The target was ribosomal RNA large subunit methyltransferase H from a Candidatus Saccharibacteria bacterium, with the sequence: MKITILAVGKKHDPKLKEAIYDYSKRLNHYVKLEWKLLDVKLPTSMGNERIRTLESDAIRKELRRNNTSILLDERGDHLTSPELANTIQGHMNSGVQNIVFIIGGAFGVDNNLLDQVSFKLSLSKLIFPHQLVRLILLEQLYRAHTILAGEKYHHI

The starting design was a 66-residue minibinder: NEIREAVEELAETLERIVRRRGPDAPKLARAAKAALEQVLEQNKSELTPEQRAYFQRRAEELEELQ

Here is the predicted structure of the unmutated complex.
């Protein structure tokens, strides 16, 4: 099984980039991790809804029918670290080959993509700085995998 | 309340991230502090002054992990 993080935005925030690389490396110890950073070209005078549509179209092009797609959305289900670990374990046990975590742009995704994804996950009810979502997701995935391995990081 | 619990969870997550990188990651520590402070400001009407002071102290401590 592979985990793909599919994110709108070609670059990581320079203040967060080293931590993102570090947690990506740690997560790769447990599961094959792939980043797909989408470079969506946006005209300079475009409304929010058109931006959402263009970004959502780019996301849809990366999705495959046999992938499990999980959209990060504050309206989704909030899972504890053990619940996230159990969800990942359940997908591995059922033979899922790729779990795709989707991080949309600053304006979110269109309704068609919301309806298409397998599951909506909320990391928190709070609104974070958008680039921080990448790092928090990595930390939560790493934490979930340490739980599955019976390792001590979860207990902090 | 649910907002206080969410802020507590965020603070714990940021502390784990900063602690893992150690004292060689001052940009990360400042970014983590700024993120927690932004969340406190966005939710100030849903936190008591005592809760805000508590979480502001947690935000300051993120830089002290350096």
């Amino acid at each position: 099984m592979k985990i793909t993080i599919l994110a709108v935005g070609k670059k990581h925030d320079p203040k967060l980039k080293e931590a993102i690389y570090d947690y990506s490396k740690r997560l790769n110890h447990y599961v094959k991790l792939e980043w797909k950073l989408l470079d969506v070209k946006l005209p300079t005078s475009m409304g929010n809804e058109r931006i959402r549509t263009l970004e959502s179209d780019a996301i849809r092009k990366e999705l495959r029918r046999n992938n499990t797609s999980i959209l990060l959305d504050e309206r989704g289900d909030h899972l504890t670290s053990p619940e996230l670990a159990n969800t990942i374990q359940g997908h591995m046990n059922s033979g899922v080959q790729n779990i795709v975590f989707i991080i949309g742009g600053a304006f979110g995704v269109d309704n068609n993509l919301l309806d298409q994804v397998s599951f909506k996950l909320s990391l928190s009810k709070l609104i974070f700085p958008h680039q921080l979502v990448r790092l928090i997701l990595l930390e939560q995935l790493y934490r979930a995998h340490t739980i599955l391995a019976g390792e001590k990081y979860h207990h902090i | 309340n649910e907002i206080r619990e969410a802020v507590e969870e965020l603070a714990e997550t940021l502390e784990r991230i900063v602690r893992r990188r150690g004292p060689d990651a001052p940009k990360l520590a400042r970014a983590a502090k700024a993120a927690l402070e932004q969340v406190l400001e966005q939710n100030k009407s849903e936190l008591t002054p005592e809760q805000r002071a508590y979480f502001q102290r947690r935000a300051e401590e993120l830089e002290e992990l350096q």

The site combined a hydrophobic stretch of the target (L126, F128, P129, L132, L135 and I136) with a more polar region containing K15, E18, Y23, R26, E139 and R143. The binder's first helix ran across both, from target K125 to target E18, while its second helix lay against target K15, A19, L126 and P129.

All structures and binding outcomes here came from computational prediction, and none was measured experimentally. Each mutant was made from, and compared with, the best design so far, called the incumbent. Mutations always refer to the binder.

## Mutant 1: R20W and L28Q

Predicted affinity fell with R20W and L28Q. In the first helix, tryptophan removed a positive charge near target R26 and reached target Y153 and I156, but left target Y23. In the second, glutamine placed a polar group against the small, nonpolar target A19. Either change could have been responsible.

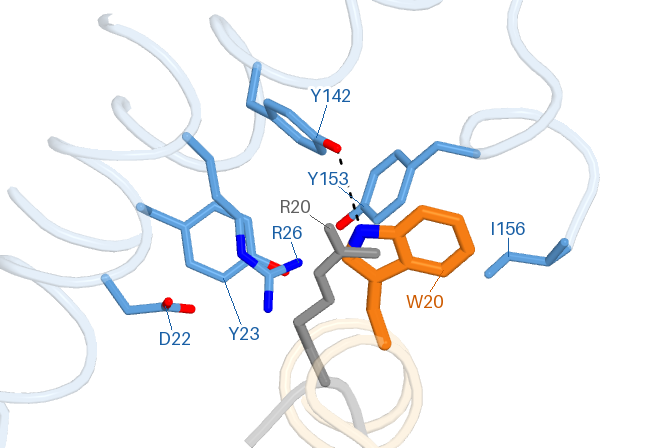
R20W near target Y23, R26, Y153 and I156, with the old side chain gray, the new one orange and target residues blue. In every panel, a dashed line is a polar contact in that particular model; only those that persist from model to model count as bonds in the text.

## Mutant 2: A32L

A32L was predicted to be beneficial. The second-helix alanine had made no lasting contact, whereas leucine grazed target L16, L132 and L135. Extending toward this hydrophobic patch may have helped, although such light contact was only a partial explanation. This mutant became the incumbent.

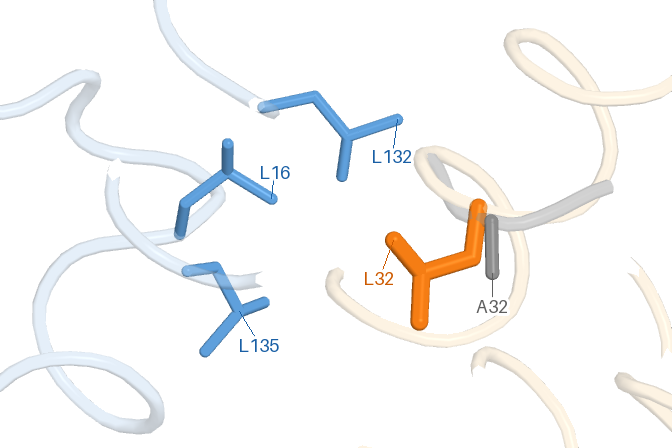
A32L with target L16, L132 and L135.

## Mutant 3: R16F and R21D

Together, R16F and R21D decreased predicted affinity. Phenylalanine lay against target Y153 and H155 but gave up the arginine's salt bridge to target E139. Aspartate lost the bridge to target E18 and brought a negative charge close to target D22. Poorer charge pairing was the likely cause.

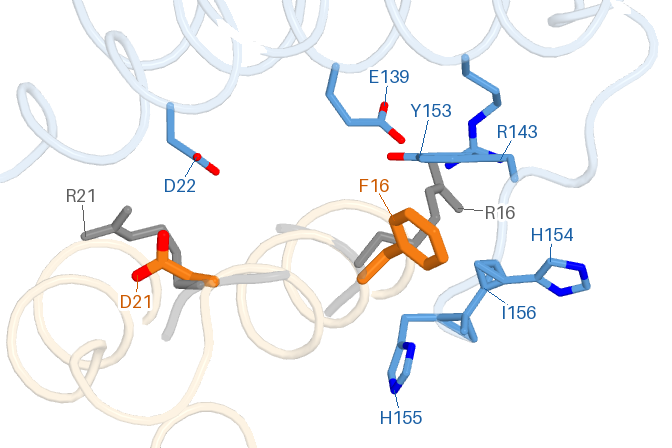
R16F and R21D with target D22, E139, R143, Y153 and H155.

## Mutant 4: R20Y and R21K

The pair R20Y and R21K was predicted to be neutral. Tyrosine kept contact with target Y23 and R26, added target Y153 and hydrogen-bonded to target Y142. Lysine exchanged the salt bridge with target E18 for one with target D22. The extra contacts brought no evident advantage, and the incumbent stood.

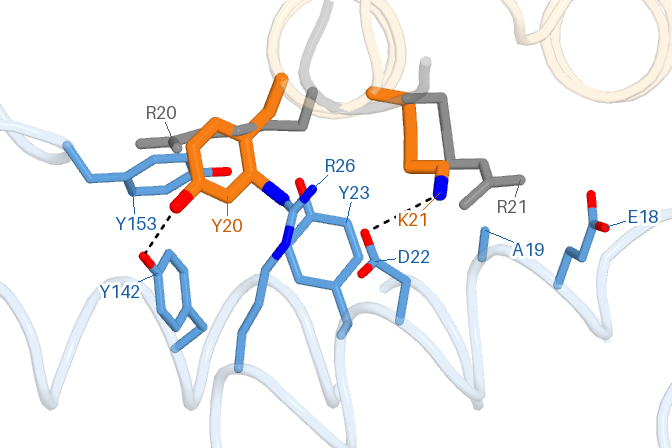
R20Y and R21K with target E18, D22, Y23, R26, Y142 and Y153.

## Mutant 5: A6V and R20H

Combining A6V with R20H was predicted to be deleterious. Valine met target L126, as alanine had. Histidine reached target Y153 and made a backbone hydrogen bond with target R26, but no longer rested on target Y23 and R26. That loss may have mattered, as may that of the hydrogen bond from binder E9 to target H78.

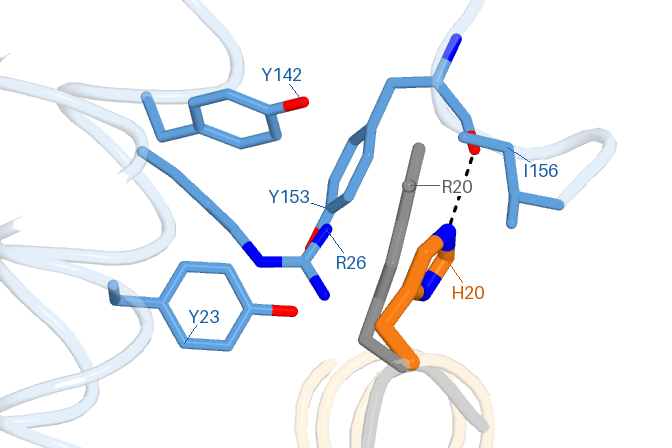
R20H with target Y23, R26 and Y153.

## Mutant 6: T13I

T13I left predicted affinity essentially unchanged. Isoleucine retained the threonine's contact with target E139 and added target I136. This first-helix position, between a charged and a hydrophobic neighbour, seemed to accept either side chain, and threonine was kept.

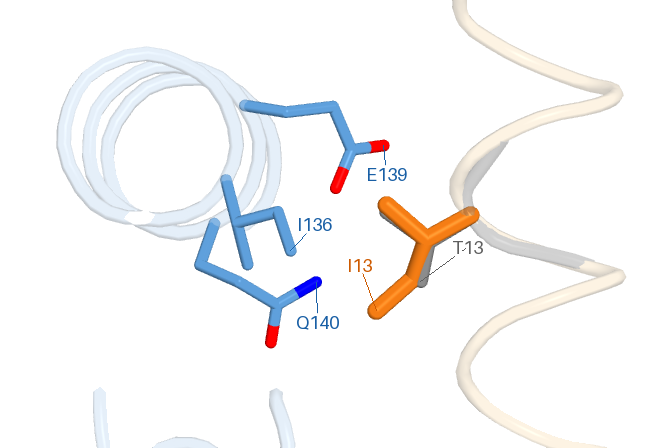
T13I with target I136, E139 and Q140.

## Mutant 7: R16W and N43F

With R16W and N43F, predicted affinity decreased. Phenylalanine made fuller contact with target L126 than asparagine had, and tryptophan lay against target E139 and Y153 but could form no salt bridge. As in mutant 3, this suggested that the charge of binder R16 was useful despite the nearby target R143, although neither mutant isolated it.

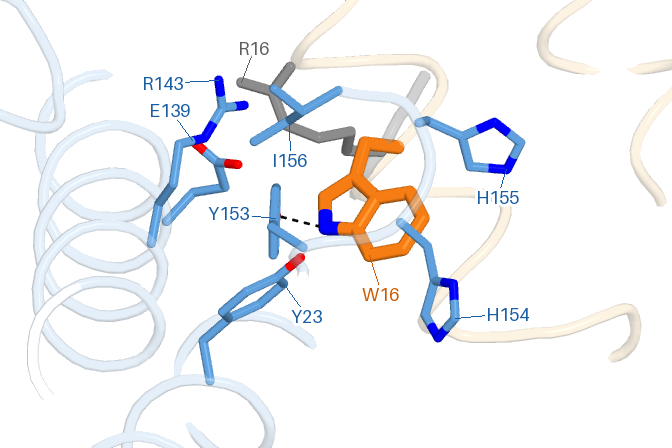
R16W with target E139, R143 and Y153.

## Mutant 8: L28N and A35L

L28N with A35L was predicted to be damaging. The new leucine settled against target L16, P129 and L132, while asparagine traded nonpolar contact with target A19 for hydrogen bonds to the backbone of target K15 and A19. Binder R21 also lost its salt bridge to target E18. These losses may have outweighed the added packing.

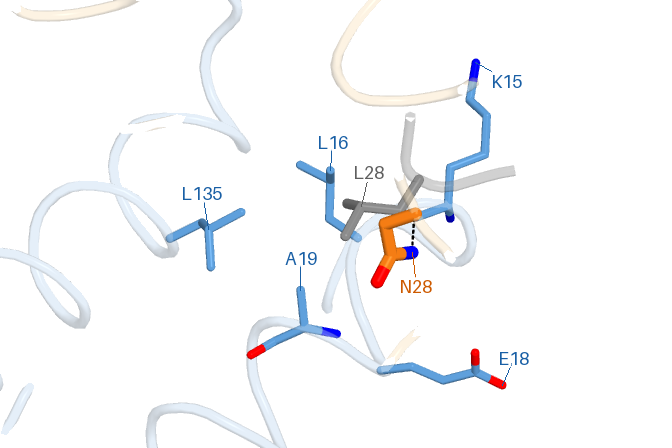
L28N with target K15, L16 and A19.

## Mutant 9: R20L and A35D

Predicted affinity rose with R20L and A35D. Leucine preserved contact with target Y23 and R26, added target Y153 and removed the like charge beside target R26, a plausible fit for aromatic rings and an arginine's aliphatic stem. Aspartate sat more closely than alanine against target P129 and L132, though these were unlikely partners for a charge. The contributions could not be separated, and both mutations entered the incumbent.

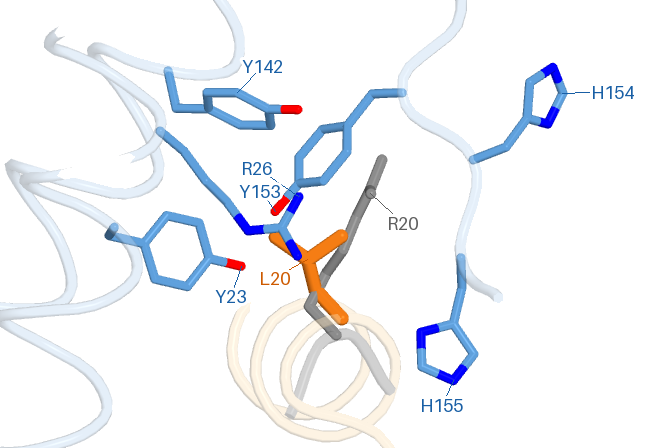
R20L with target Y23, R26 and Y153.

## Mutant 10: E2W and A6F

E2W and A6F, near the start of the first helix, lowered predicted affinity. Tryptophan forfeited the salt bridge to target K125. Phenylalanine reached target S124, L126 and F128, but binder V7 and L10 lost contact with target L126, suggesting that the added bulk displaced the helix.

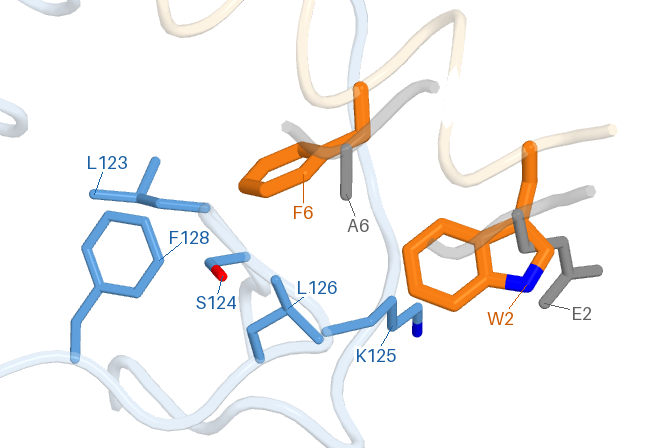
A6F and E2W with target S124, K125, L126 and F128.

## Mutant 11: E2R

The charge reversal E2R was predicted to be tolerated, without improving on the incumbent. Arginine still lay against target K125, with like charges replacing the salt bridge. That bridge therefore appeared dispensable, making A6F or the bulk of tryptophan the likelier problem in mutant 10.

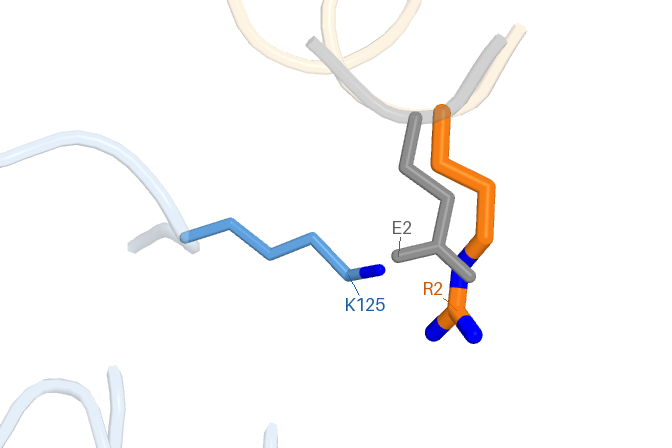
E2R with target K125.

## Mutant 12: L14N and L20S

Predicted affinity fell sharply with L14N and L20S. Serine made a backbone hydrogen bond with target R26 but lost the leucine's packing against target Y23, R26 and Y153. Binder L14 had only brushed target L132 and I136, and asparagine still brushed the latter. Any cost there may have arisen within the binder's own core.

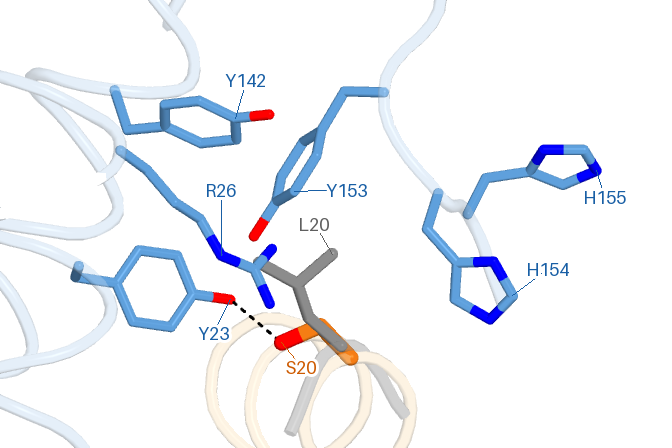
L20S with target Y23, R26 and Y153.

## Mutant 13: L20S and A31L

Paired with A31L, L20S was predicted to be deleterious. Leucine at position 31 met target K15, as alanine had. Serine hydrogen-bonded to target Y23 and R26, which apparently did not compensate for the missing nonpolar surface. The milder decline than in mutant 12 hinted that L14N had carried a cost of its own.

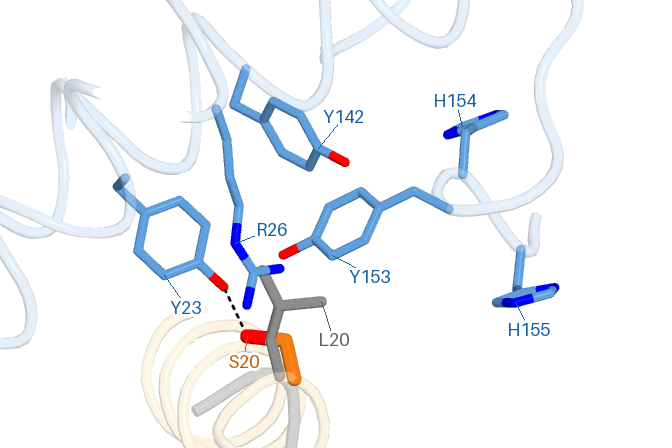
L20S with target Y23, R26 and Y153.

## Mutant 14: L10Y and V39F

L10Y and V39F produced a large decrease in predicted affinity. Both original residues had rested on target L126. Tyrosine left it, contacting target F128, L132 and I136, while phenylalanine spanned target L126 and F128. Binder D35 and Q38 came away from target P129, as though the rings had crowded the second helix out of place.

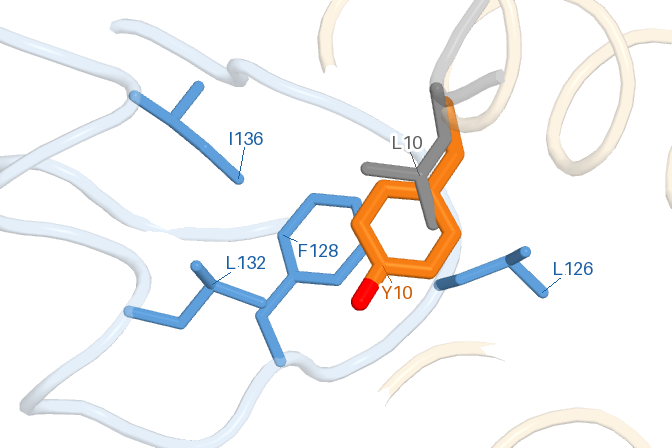
L10Y with target L126, F128, L132 and I136.

## Mutant 15: L20I and K27R

The conservative mutations L20I and K27R were predicted to be neutral. Isoleucine met the same target Y23, R26 and Y153 as leucine, and arginine, like lysine, lay against target K15. Similar chemistry presumably gave a similar fit, and the incumbent was retained.

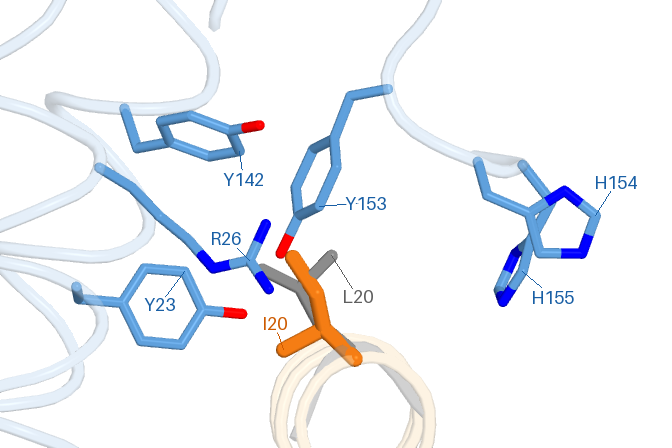
L20I with target Y23, R26 and Y153.

## Mutant 16: R21M and A25H

R21M with A25H increased predicted affinity. Methionine gave up the salt bridge to target E18 but lay along target E18, A19 and D22. In the loop between the binder's helices, where alanine had made no persistent contact, histidine touched and hydrogen-bonded to target E18. The pair may have added packing while leaving that glutamate a polar partner, and both were carried forward.

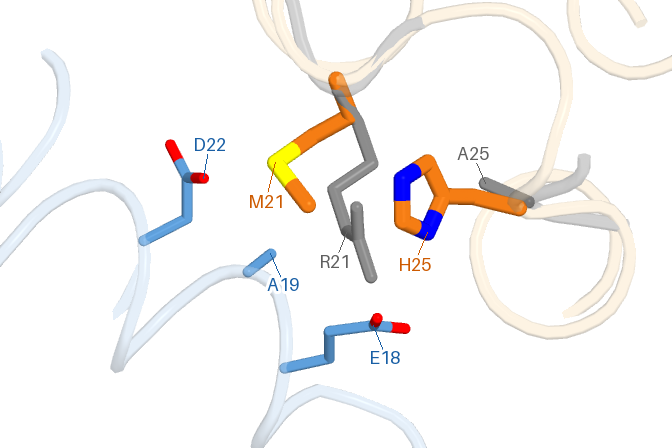
R21M and A25H with target E18, A19 and D22.

## Mutant 17: I17N and L28W

I17N and L28W were predicted to be severely damaging. Asparagine hydrogen-bonded to target Y23 but lost the isoleucine's hydrophobic contact with target L135. Tryptophan kept target A19 and exchanged target L16 for L135. A polar group in the middle of the interface and an oversized ring nearby could each have contributed.

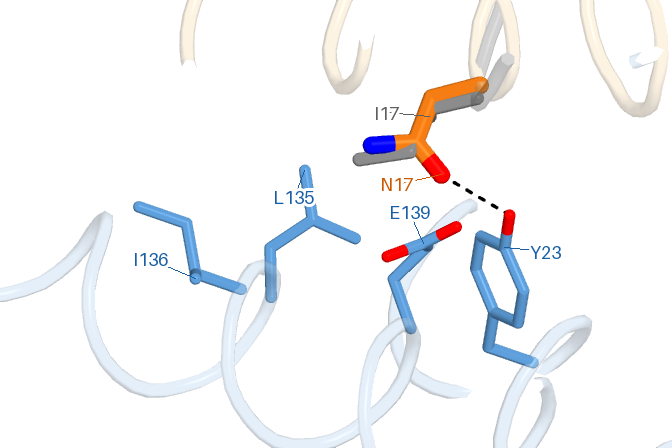
I17N with target Y23, L135 and E139.

## What the predictions favored

The best design was mutant 16, which carried R20L, R21M, A25H, A32L and A35D. Its predicted affinity was far higher than that of the starting design, and its interface was modelled with confidence. Its sequence was: NEIREAVEELAETLERIVRLMGPDHPKLARALKADLEQVLEQNKSELTPEQRAYFQRRAEELEELQ

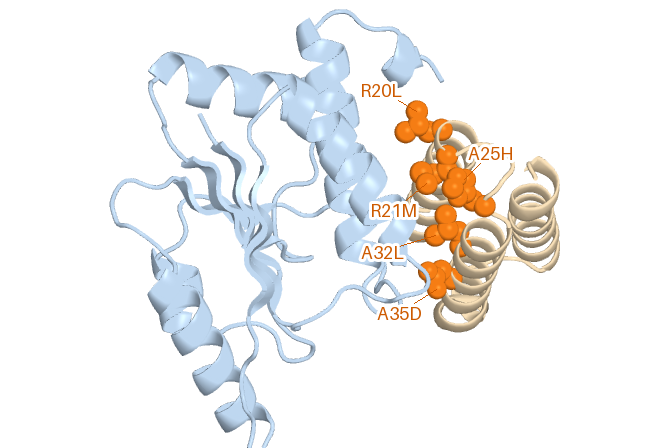
The final complex, with the target pale blue, the binder pale orange and side chains that differ from the start as orange spheres.

Although most mutations were tested in pairs, the predictions broadly favored aliphatic side chains of moderate size. Binder A6, V7, L10 and V39 covered target L126, I17 met target Y23 and L135, and L28 met target L16 and A19. Position 20 did best with leucine or isoleucine against target Y23, R26 and Y153. Leucine was also favored at position 32, despite making no firm contact in the final model.

The favored polar contacts were binder R16 with target E139 and binder H25 with target E18, the latter alongside binder M21. Binder D35 accompanied a predicted gain for no clear reason, while positions 2 and 13 tolerated change.

The predictions argued against aromatic rings at binder positions 6, 10, 16, 28 and 39, against polar replacements at 14, 17 and 28, against serine at 20, and against a negative charge at 21 beside target D22. On this surface, new hydrogen bonds generally did not appear to repay the loss of hydrophobic packing.